Client: The target is a STAS domain-containing protein from Actinomycetota: MGMALVHVTRIGTQVVVRLTGELGDAASAELDRAFDEVRVLASSLVAVDLQDVELVEGAGLDFIARLHACWRVKLLNAPTGLRARLASTG

The starting nanobody, numbered sequentially along its chain, is: QVQLQESGGGLVQAGGSLRLSCAASAAIFSKYHFGWYRQAPGKERAAAAAALRSGSTIAADSVKGRFTISRDNAKNTVYLQMNSLKPEDTAVYYCAAFNLALDFPRYWGQGTQVTVSS

In silico complex, binder last:
């Protein structure tokens, strides 16, 4: 089980969600708390910073999908190959 | 070639119900999450509900408890069941397909009008 951190901040007019580590089912509670924070802070656009993501699966994929369902989402700093995996596994 | 096609819109009295359908090509249906979006006159298009590939669903606060989204794998169709309709639900409703890598839904339907009279 890897460490997972989800940090939500507001920068200007956009909300930035920074995902770090292994975002799977073990991170469900942290992801749910982060989603609630985004819902309070966001209006139309959410940026997701993926620079330090090691793995996204299960609850992590669901979290990103829930963001897409509610807001326009921009992915930032995706490690090599992750963007392609998100397009295919989503 | 039409990739998403909405149907089921119309005029309904407040308190009534409608079911919207979104028929998708087989190629799109299995690979994408689906959302229903709506655009009222003079307003920006906004998310109403989504059905994720995982089976999870989500609804905007304004429609939670009244709208239910579902997927029918046999028909490659996504449905939006709209109950307890209010005049403020009047809008053009769009079906859209999205994946997690793109900033904006990849495919959009043409839209279907829902008008709720008081």
């Amino acid at each position: 089980m890897g460490m997972a951190l989800v940090h939500v901040t507001r920068i200007g007019t956009q909300v930035v969600v920074r995902l770090t580590g292994e975002l799977g089912d073990a991170a469900s509670a942290e992801l749910d708390r982060a989603f609630d924070e985004v819902r309070v802070l966001a209006s139309s656009l959410v940026a997701v910073d993926l620079q330090d993501v090691e793995l996204v699966e299960g609850a992590g994929l669901d979290f990103i999908a829930r963001l897409h369902a509610c807001w326009r989402v921009k992915l930032l700093n995706a490690p090599t190959g992750l963007r392609a995996r998100l397009a295919s596994t989503g | 070639q039409v990739q998403l096609q909405e149907s089921g819109g119309g005029l309904v009295q407040a308190g009534g119900s409608l079911r919207l359908s979104c028929a998708a090509s087989a190629a799109i249906f299995s690979k994408y999450h689906f959302g229903w979006y709506r655009q009222a006159p003079g307003k920006e298009r906004a998310a109403a509900a989504a059905a994720l590939r995982s089976g999870s669903t989500i609804a905007a606060d304004s429609v939670k408890g009244r709208f239910t989204i579902s997927r029918d794998n046999a028909k490659n169709t996504v449905y939006l069941q709209m109950n307890s309709l209010k005049p403020e639900d009047t809008a053009v409703y769009y079906c859209a397909a999205f994946n997690l890598a793109l900033d904006f839904p990849r495919y959009w339907g043409q839209g279907t009008q829902v008008t709720v009279s008081s």

Consultant: All the structures I describe, and every gain, loss or lack of change in binding, are computed estimates rather than measurements.

Client: How does binding shift, if at all, with S54Y, F98L and L100Y? In CDR2, Ser54 hydrogen-bonds to the target's Asp62. In CDR3, Phe98 rests on target His68 and Ala69, while Leu100 nestles among target Leu61, Ile64, Ala65, His68, Leu86 and Gly90.

Consultant: It shifts sharply downward in the predictions, with no reliable bound structure. Tyrosine may be too bulky for Leu100's largely hydrophobic pocket, but any of the replacements could contribute. The starting design remains our reference.

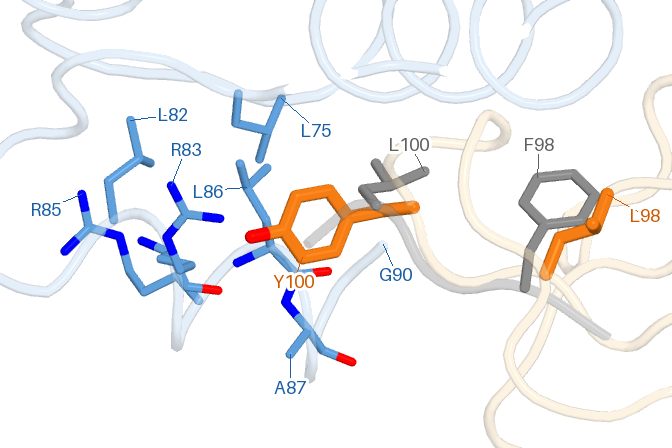
L100Y and F98L laid onto the earlier pose near target Arg83, Leu86 and Gly90, with old side chains gray, new ones orange and target residues blue. These views use one predicted model apiece and draw its polar contacts as dashes; some don't hold up in repeat predictions, and the text doesn't count them.

Client: True or false: L102E weakens binding. Leu102, in CDR3, only grazes the target's His68 and Val73.

Consultant: False, predicted binding is stronger, and this variant becomes the reference. Glu102 grazes the same residues, so contacts don't explain the gain. Its negative charge may suit a target surface bearing Arg72, Lys74 and Arg83.

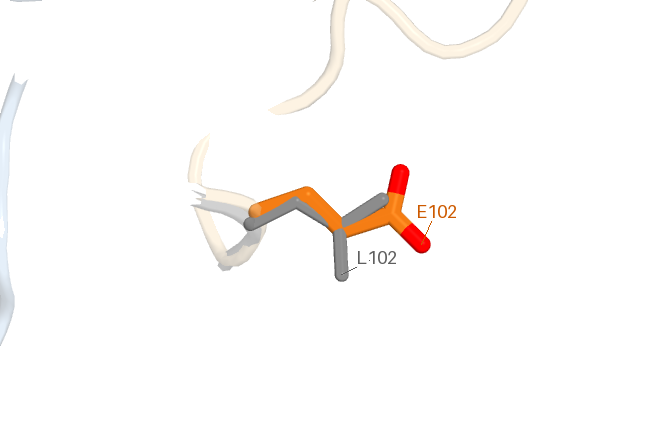
L102E, with no target residue close enough to draw.

Client: What are L100Y, D103E and F104Y likely to do? Leu100 fills its pocket, while its CDR3 neighbors touch lightly: Asp103 against target Arg72, Val73 and Lys74, and Phe104 against Arg72.

Consultant: Likely diminish binding greatly, and no dependable pose emerges. L100Y is again a suspect, though it isn't isolated.

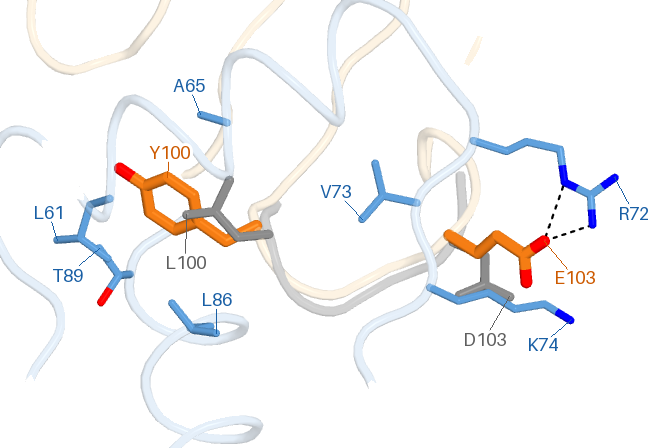
L100Y and D103E with target Leu61, Arg72, Lys74 and Leu86.

Client: Is E102T better, worse or the same as the reference? Glu102 just brushes the target's His68 and Val73.

Consultant: Far worse, by prediction. Thr102 keeps those faint contacts. With both leucine and threonine trailing glutamate, I infer that charge matters here, even without a direct salt bridge.

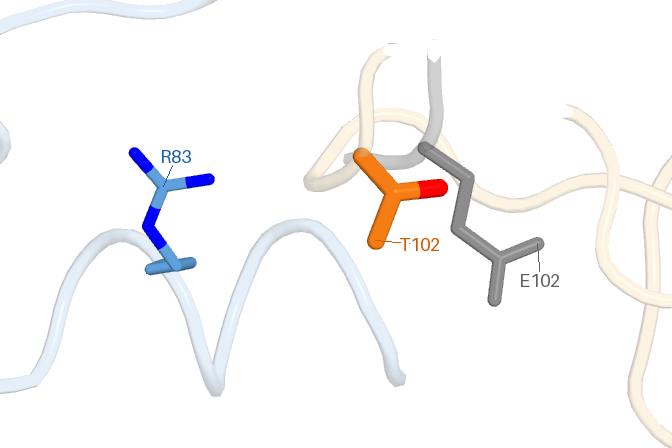
E102T with target Arg83.

Client: True or false: L52F, I58Y and P105G would cost some binding. In CDR2, Leu52 lies against target Asp62 and Ala65, and Ile58 against Arg66. Pro105, in CDR3, makes no lasting contact.

Consultant: False; it gains predicted binding and becomes the reference. Phe52 covers target Ala65, Arg66 and Ala69, Tyr58 reaches Phe35 and Cys70, and Gly105 stays clear. The binder's framework Tyr37 gains a hydrogen bond to the backbone of target Ala69, and its Arg53 gains one to that of Ser88, while its His33 loses some packing. The rings plausibly cover the helical surface more fully, though the credit can't be divided.

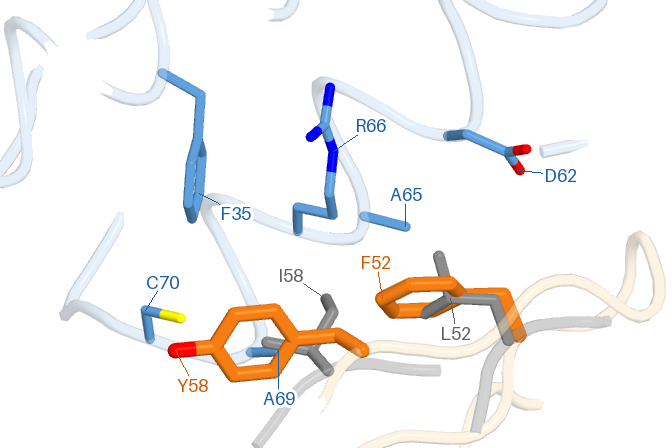
L52F and I58Y with target Phe35, Ala65, Arg66, Ala69 and Cys70.

Client: Would F52Y with A101F compromise the hold? Phe52 has the contacts you just described. Ala101, in CDR3, sits against target Arg83, Leu86 and Ala87, its backbone hydrogen-bonded to Arg83.

Consultant: Yes, severely, according to the predictions, which yield no trustworthy pose. A ring may not fit where alanine sits so close, or the new hydroxyl at 52 may be unwelcome.

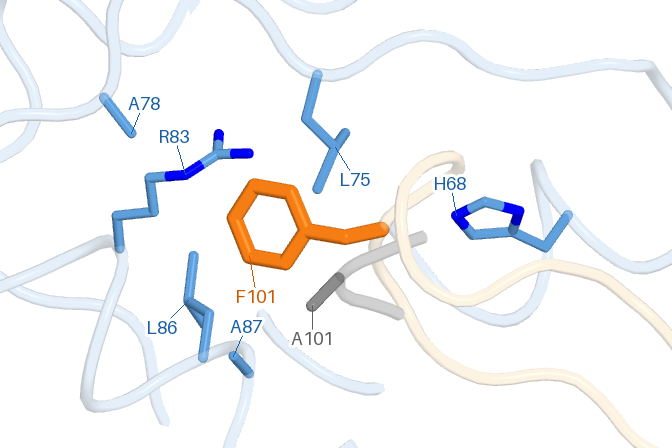
A101F with target Arg83, Leu86 and Ala87.

Client: How does binding shift with F98V, L100A and F104V? Phe98 and Leu100 sit as before. Phe104 now lies against target Leu45, Arg72, Val73 and Lys74, pairing backbone to backbone with Val73.

Consultant: Predicted binding drops steeply, and the nanobody docks differently. Val98 meets target Ala65 and Ala69, Ala100 moves to Leu61 and Asp62, and Val104 occupies Leu100's former pocket, bonding to the backbone of target Arg85. Shrinking all these hydrophobic side chains probably removes the anchors that position CDR3.

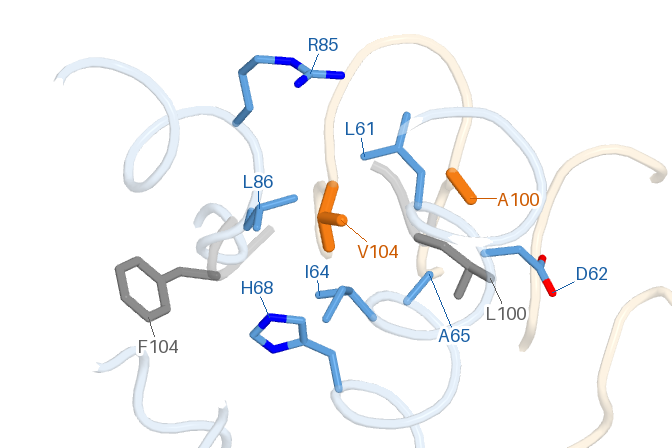
F104V and L100A, the old binder laid onto the new pose, with target Leu61, Ile64, His68 and Leu86.

Client: True or false: R53Y with S54H makes a weaker binder. In CDR2, Arg53 bonds to the target's Ser88 backbone and touches Gly90, while Ser54 bonds to Asp62.

Consultant: True, it is predicted to be weaker. His54 keeps the bond to target Asp62 and adds contact with Leu61, but Tyr53 merely rests on Thr89. The binder's Leu100 also loses target Gly90. A looser grip on the target's C-terminal end may be responsible.

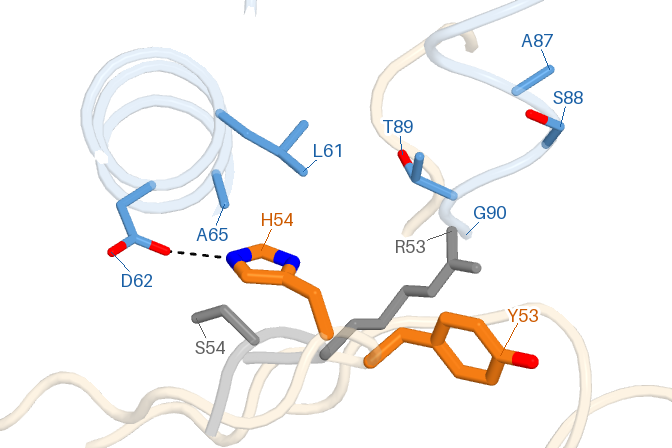
R53Y and S54H with target Asp62, Ser88, Thr89 and Gly90.

Client: What's F98Y alone likely to do? Phe98 lies on the target's His68 and Ala69.

Consultant: Likely diminish binding. Tyr98 keeps both contacts and adds a hydrogen bond to the target's Ala65 backbone, yet the binder's Phe52 loses Ala69. The hydroxyl may crowd that neighboring ring, costing more than the bond returns.

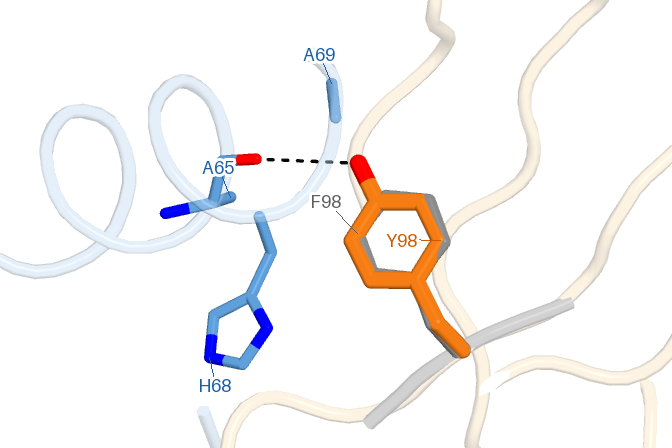
F98Y with target Ala65, His68 and Ala69.

Client: Is L100I with E102D better, worse or the same? Leu100 fills its pocket and makes a backbone hydrogen bond to target His68, which Glu102 only skims.

Consultant: About the same in the predictions, so the reference stays. Ile100 loses target Leu61 but keeps the rest, including the backbone bond, and Asp102 remains peripheral. Preserving aliphatic bulk at one position and negative charge at the other seems sufficient.

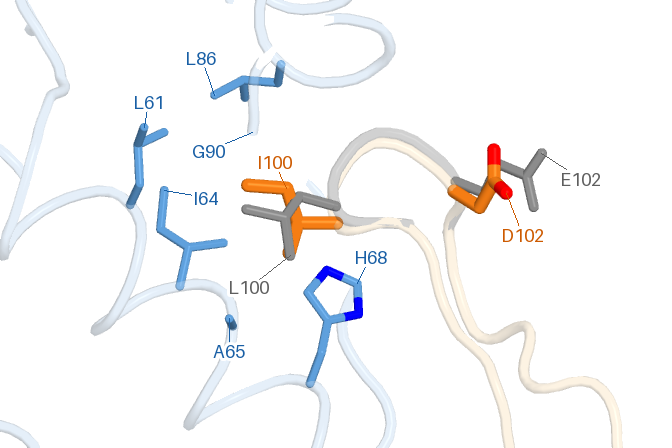
L100I and E102D with target Leu61, Ile64, His68 and Leu86.

Client: True or false: I28T with R106K would cost binding. Ile28, in CDR1, has no persistent contact. Arg106, in CDR3, bonds to the backbone of target His68 and Ala69.

Consultant: False; predicted binding improves, and this is the new reference. Lys106 bonds to the backbone of target His68 and Trp71 and leans on Ala69, while Thr28 stays away. Lysine's compact charged tip may suit the carbonyls at this helix end, although I28T could help indirectly.

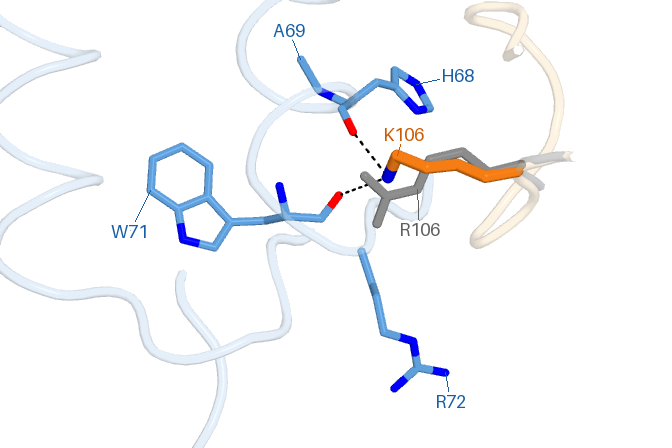
R106K with target His68, Ala69, Trp71 and Arg72.

Client: Would H33V compromise the hold? His33, in CDR1, hydrogen-bonds to the backbone of the target's last residue, Gly90.

Consultant: Yes, the predicted loss is large. Val33 hardly reaches Gly90 and has no polar group to offer it, which probably explains the drop.

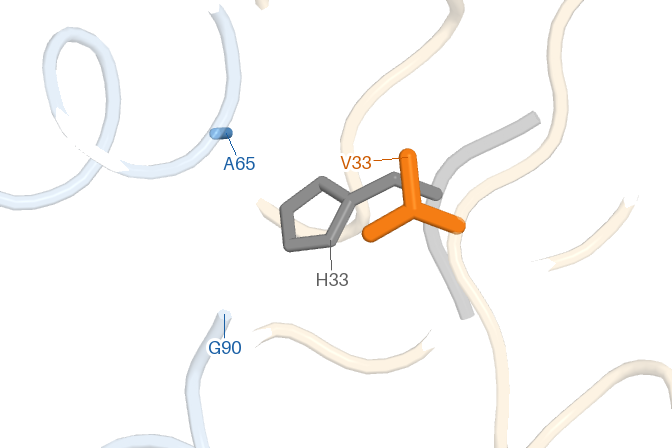
H33V with target Ala65 and Gly90.

Client: How does binding shift with H33M and F52Y? His33 makes that bond, and Phe52 covers target Ala65, Arg66 and Ala69.

Consultant: It shifts far downward, as modelled. Met33 touches target Ala65 and Gly90 without the hydrogen bond, and Tyr52 loses Ala69. Extra packing at 33 apparently can't make up for these losses.

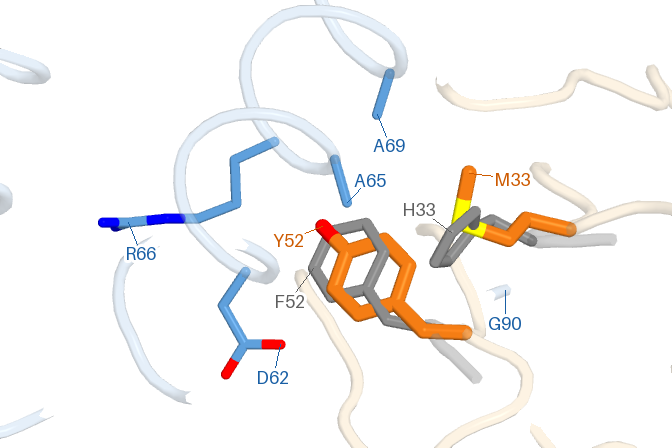
F52Y and H33M with target Ala65, Arg66, Ala69 and Gly90.

Client: True or false: H33T with F52V, replacing those same residues, weakens binding.

Consultant: True, it is predicted to be much weaker. Thr33 preserves the bond to target Gly90, but Val52 has no stable contact. The binder's Arg53 also lets go of target Ser88, although its Asn99 picks up Ala87 and Gly90. Valine is probably too short to replace the ring, though threonine may share the blame.

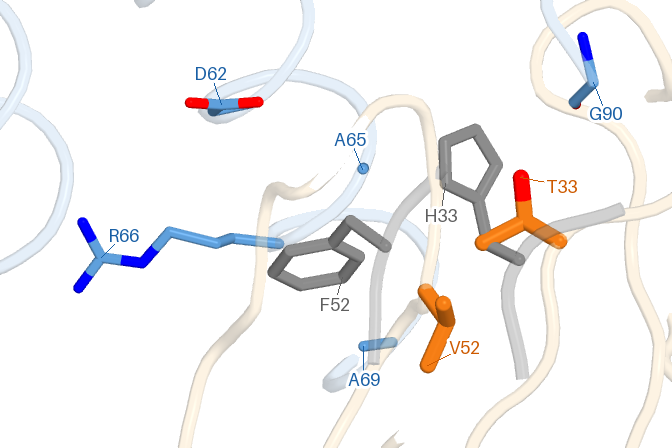
F52V and H33T with target Ala65, Arg66, Ala69 and Gly90.

Client: What are F52L and L100Y likely to do? Phe52 spans target Ala65, Arg66 and Ala69, and Leu100 occupies the pocket by Ile64 and Leu86.

Consultant: Likely diminish binding a great deal. Leu52 returns to target Asp62 and Ala65, and Tyr100 is out of the pocket, just brushing Ala87. The binder's Tyr58 loses target Phe35 and Cys70, and its Ala101 loses the bond to Arg83. This supports the idea that tyrosine doesn't fit, though L100Y never appears alone.

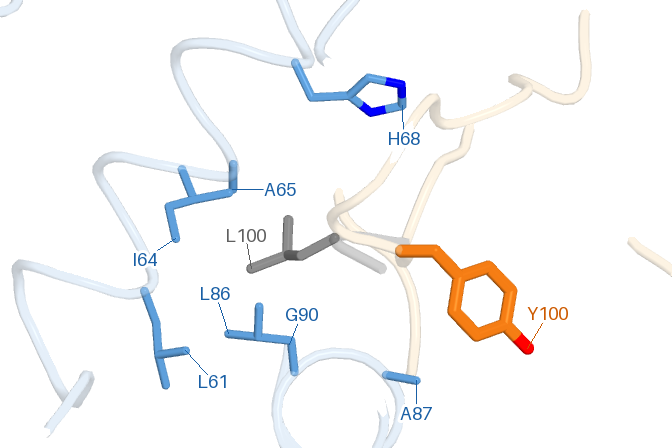
L100Y with target Leu61, Ile64, His68, Leu86 and Ala87.

Client: Is Y58W with N99Y better, worse or the same? Tyr58 sits on target Phe35 and Cys70, and Asn99, in CDR3, grazes His68.

Consultant: Far worse by prediction, and the pose shifts. Trp58 meets target Arg39, Cys70 and Trp71, while Tyr99 finds no lasting partner. The binder's Phe52 slides from target Ala65 and Ala69 to Phe35, and its His33 trades Gly90 for Asp62. The added bulk may push the nanobody out of alignment.

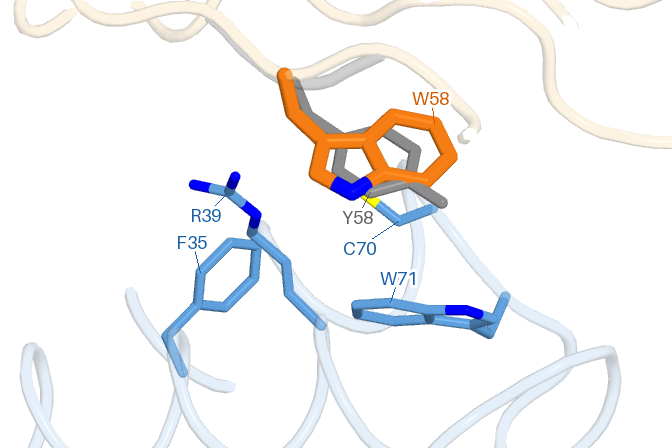
Y58W, the old binder laid onto the new pose, with target Phe35, Arg39, Cys70 and Trp71.

Client: True or false: Y58V alone would cost binding, with Tyr58 resting on target Phe35 and Cys70.

Consultant: True, much predicted binding is lost. Val58 leaves both and only skims target Arg66. This single replacement suggests that reaching the hydrophobic patch takes a side chain of about tyrosine's length.

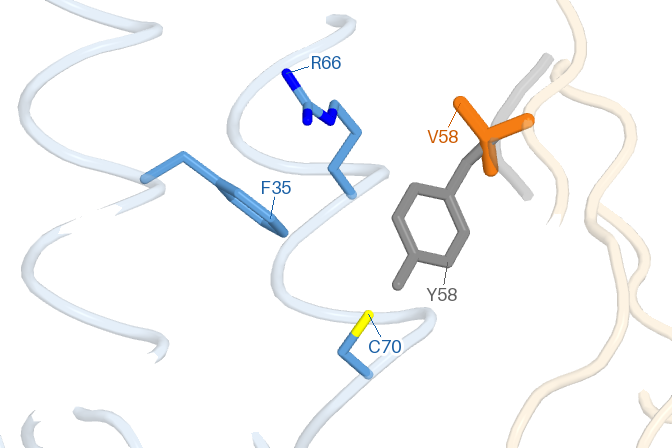
Y58V with target Phe35, Arg66 and Cys70.

Client: Would S56E with F98G compromise the hold? Ser56, in CDR2, bonds to target Asp62, and Phe98 covers His68 and Ala69.

Consultant: Yes, heavily; the predictions give no credible pose. Glutamate would bring like charge next to target Asp62, and glycine would leave a gap where the ring sits. Either could be enough.

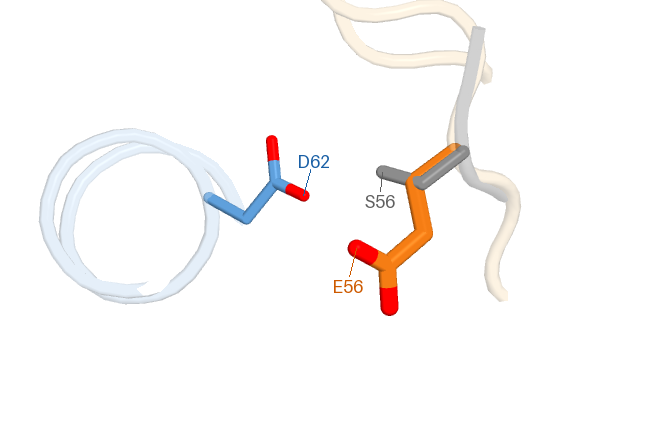
S56E laid onto the earlier pose, with target Asp62.

Client: Which design is best overall?

Consultant: The reference carrying I28T, L52F, I58Y, L102E, P105G and R106K, which is predicted to bind far better than the start, with a confidently modelled interface: QVQLQESGGGLVQAGGSLRLSCAASAATFSKYHFGWYRQAPGKERAAAAAAFRSGSTYAADSVKGRFTISRDNAKNTVYLQMNSLKPEDTAVYYCAAFNLAEDFGKYWGQGTQVTVSS

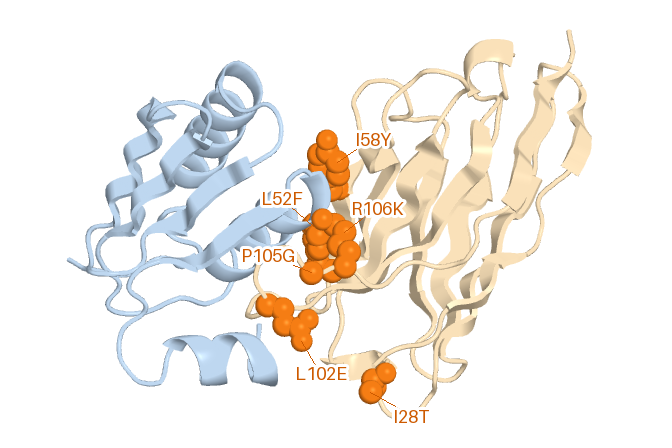
The final complex, target pale blue and binder pale orange, with side chains that differ from the start as orange spheres.

Client: So what does this target want from a binder?

Consultant: The predictions favor a hydrophobic center: leucine or isoleucine at binder position 100, in the pocket by target Ile64, His68 and Leu86, and phenylalanines at 52 and 98 over the helix bearing Ala65 and Ala69. On the flanks they favor Tyr58 against target Phe35 and Cys70, Phe104 along the Val73 strand, and probably a small residue at 101.

Around that, they favor polar partners for the target's backbone, namely His33, Tyr37, Arg53 and Lys106, with Ser54 and Ser56 bonding to target Asp62. Negative charge suits position 102, and the binder's Asp61 and Asp103 form salt bridges with target Arg39 and Arg83 respectively.

They argue against valine at 33 or 58, threonine at 102 and tyrosine at 98. With less certainty, since these come in combinations, they also disfavor tyrosine at 52 or 100, tryptophan at 58, shrinking the hydrophobic anchors, and placing an acid beside the target's Asp62.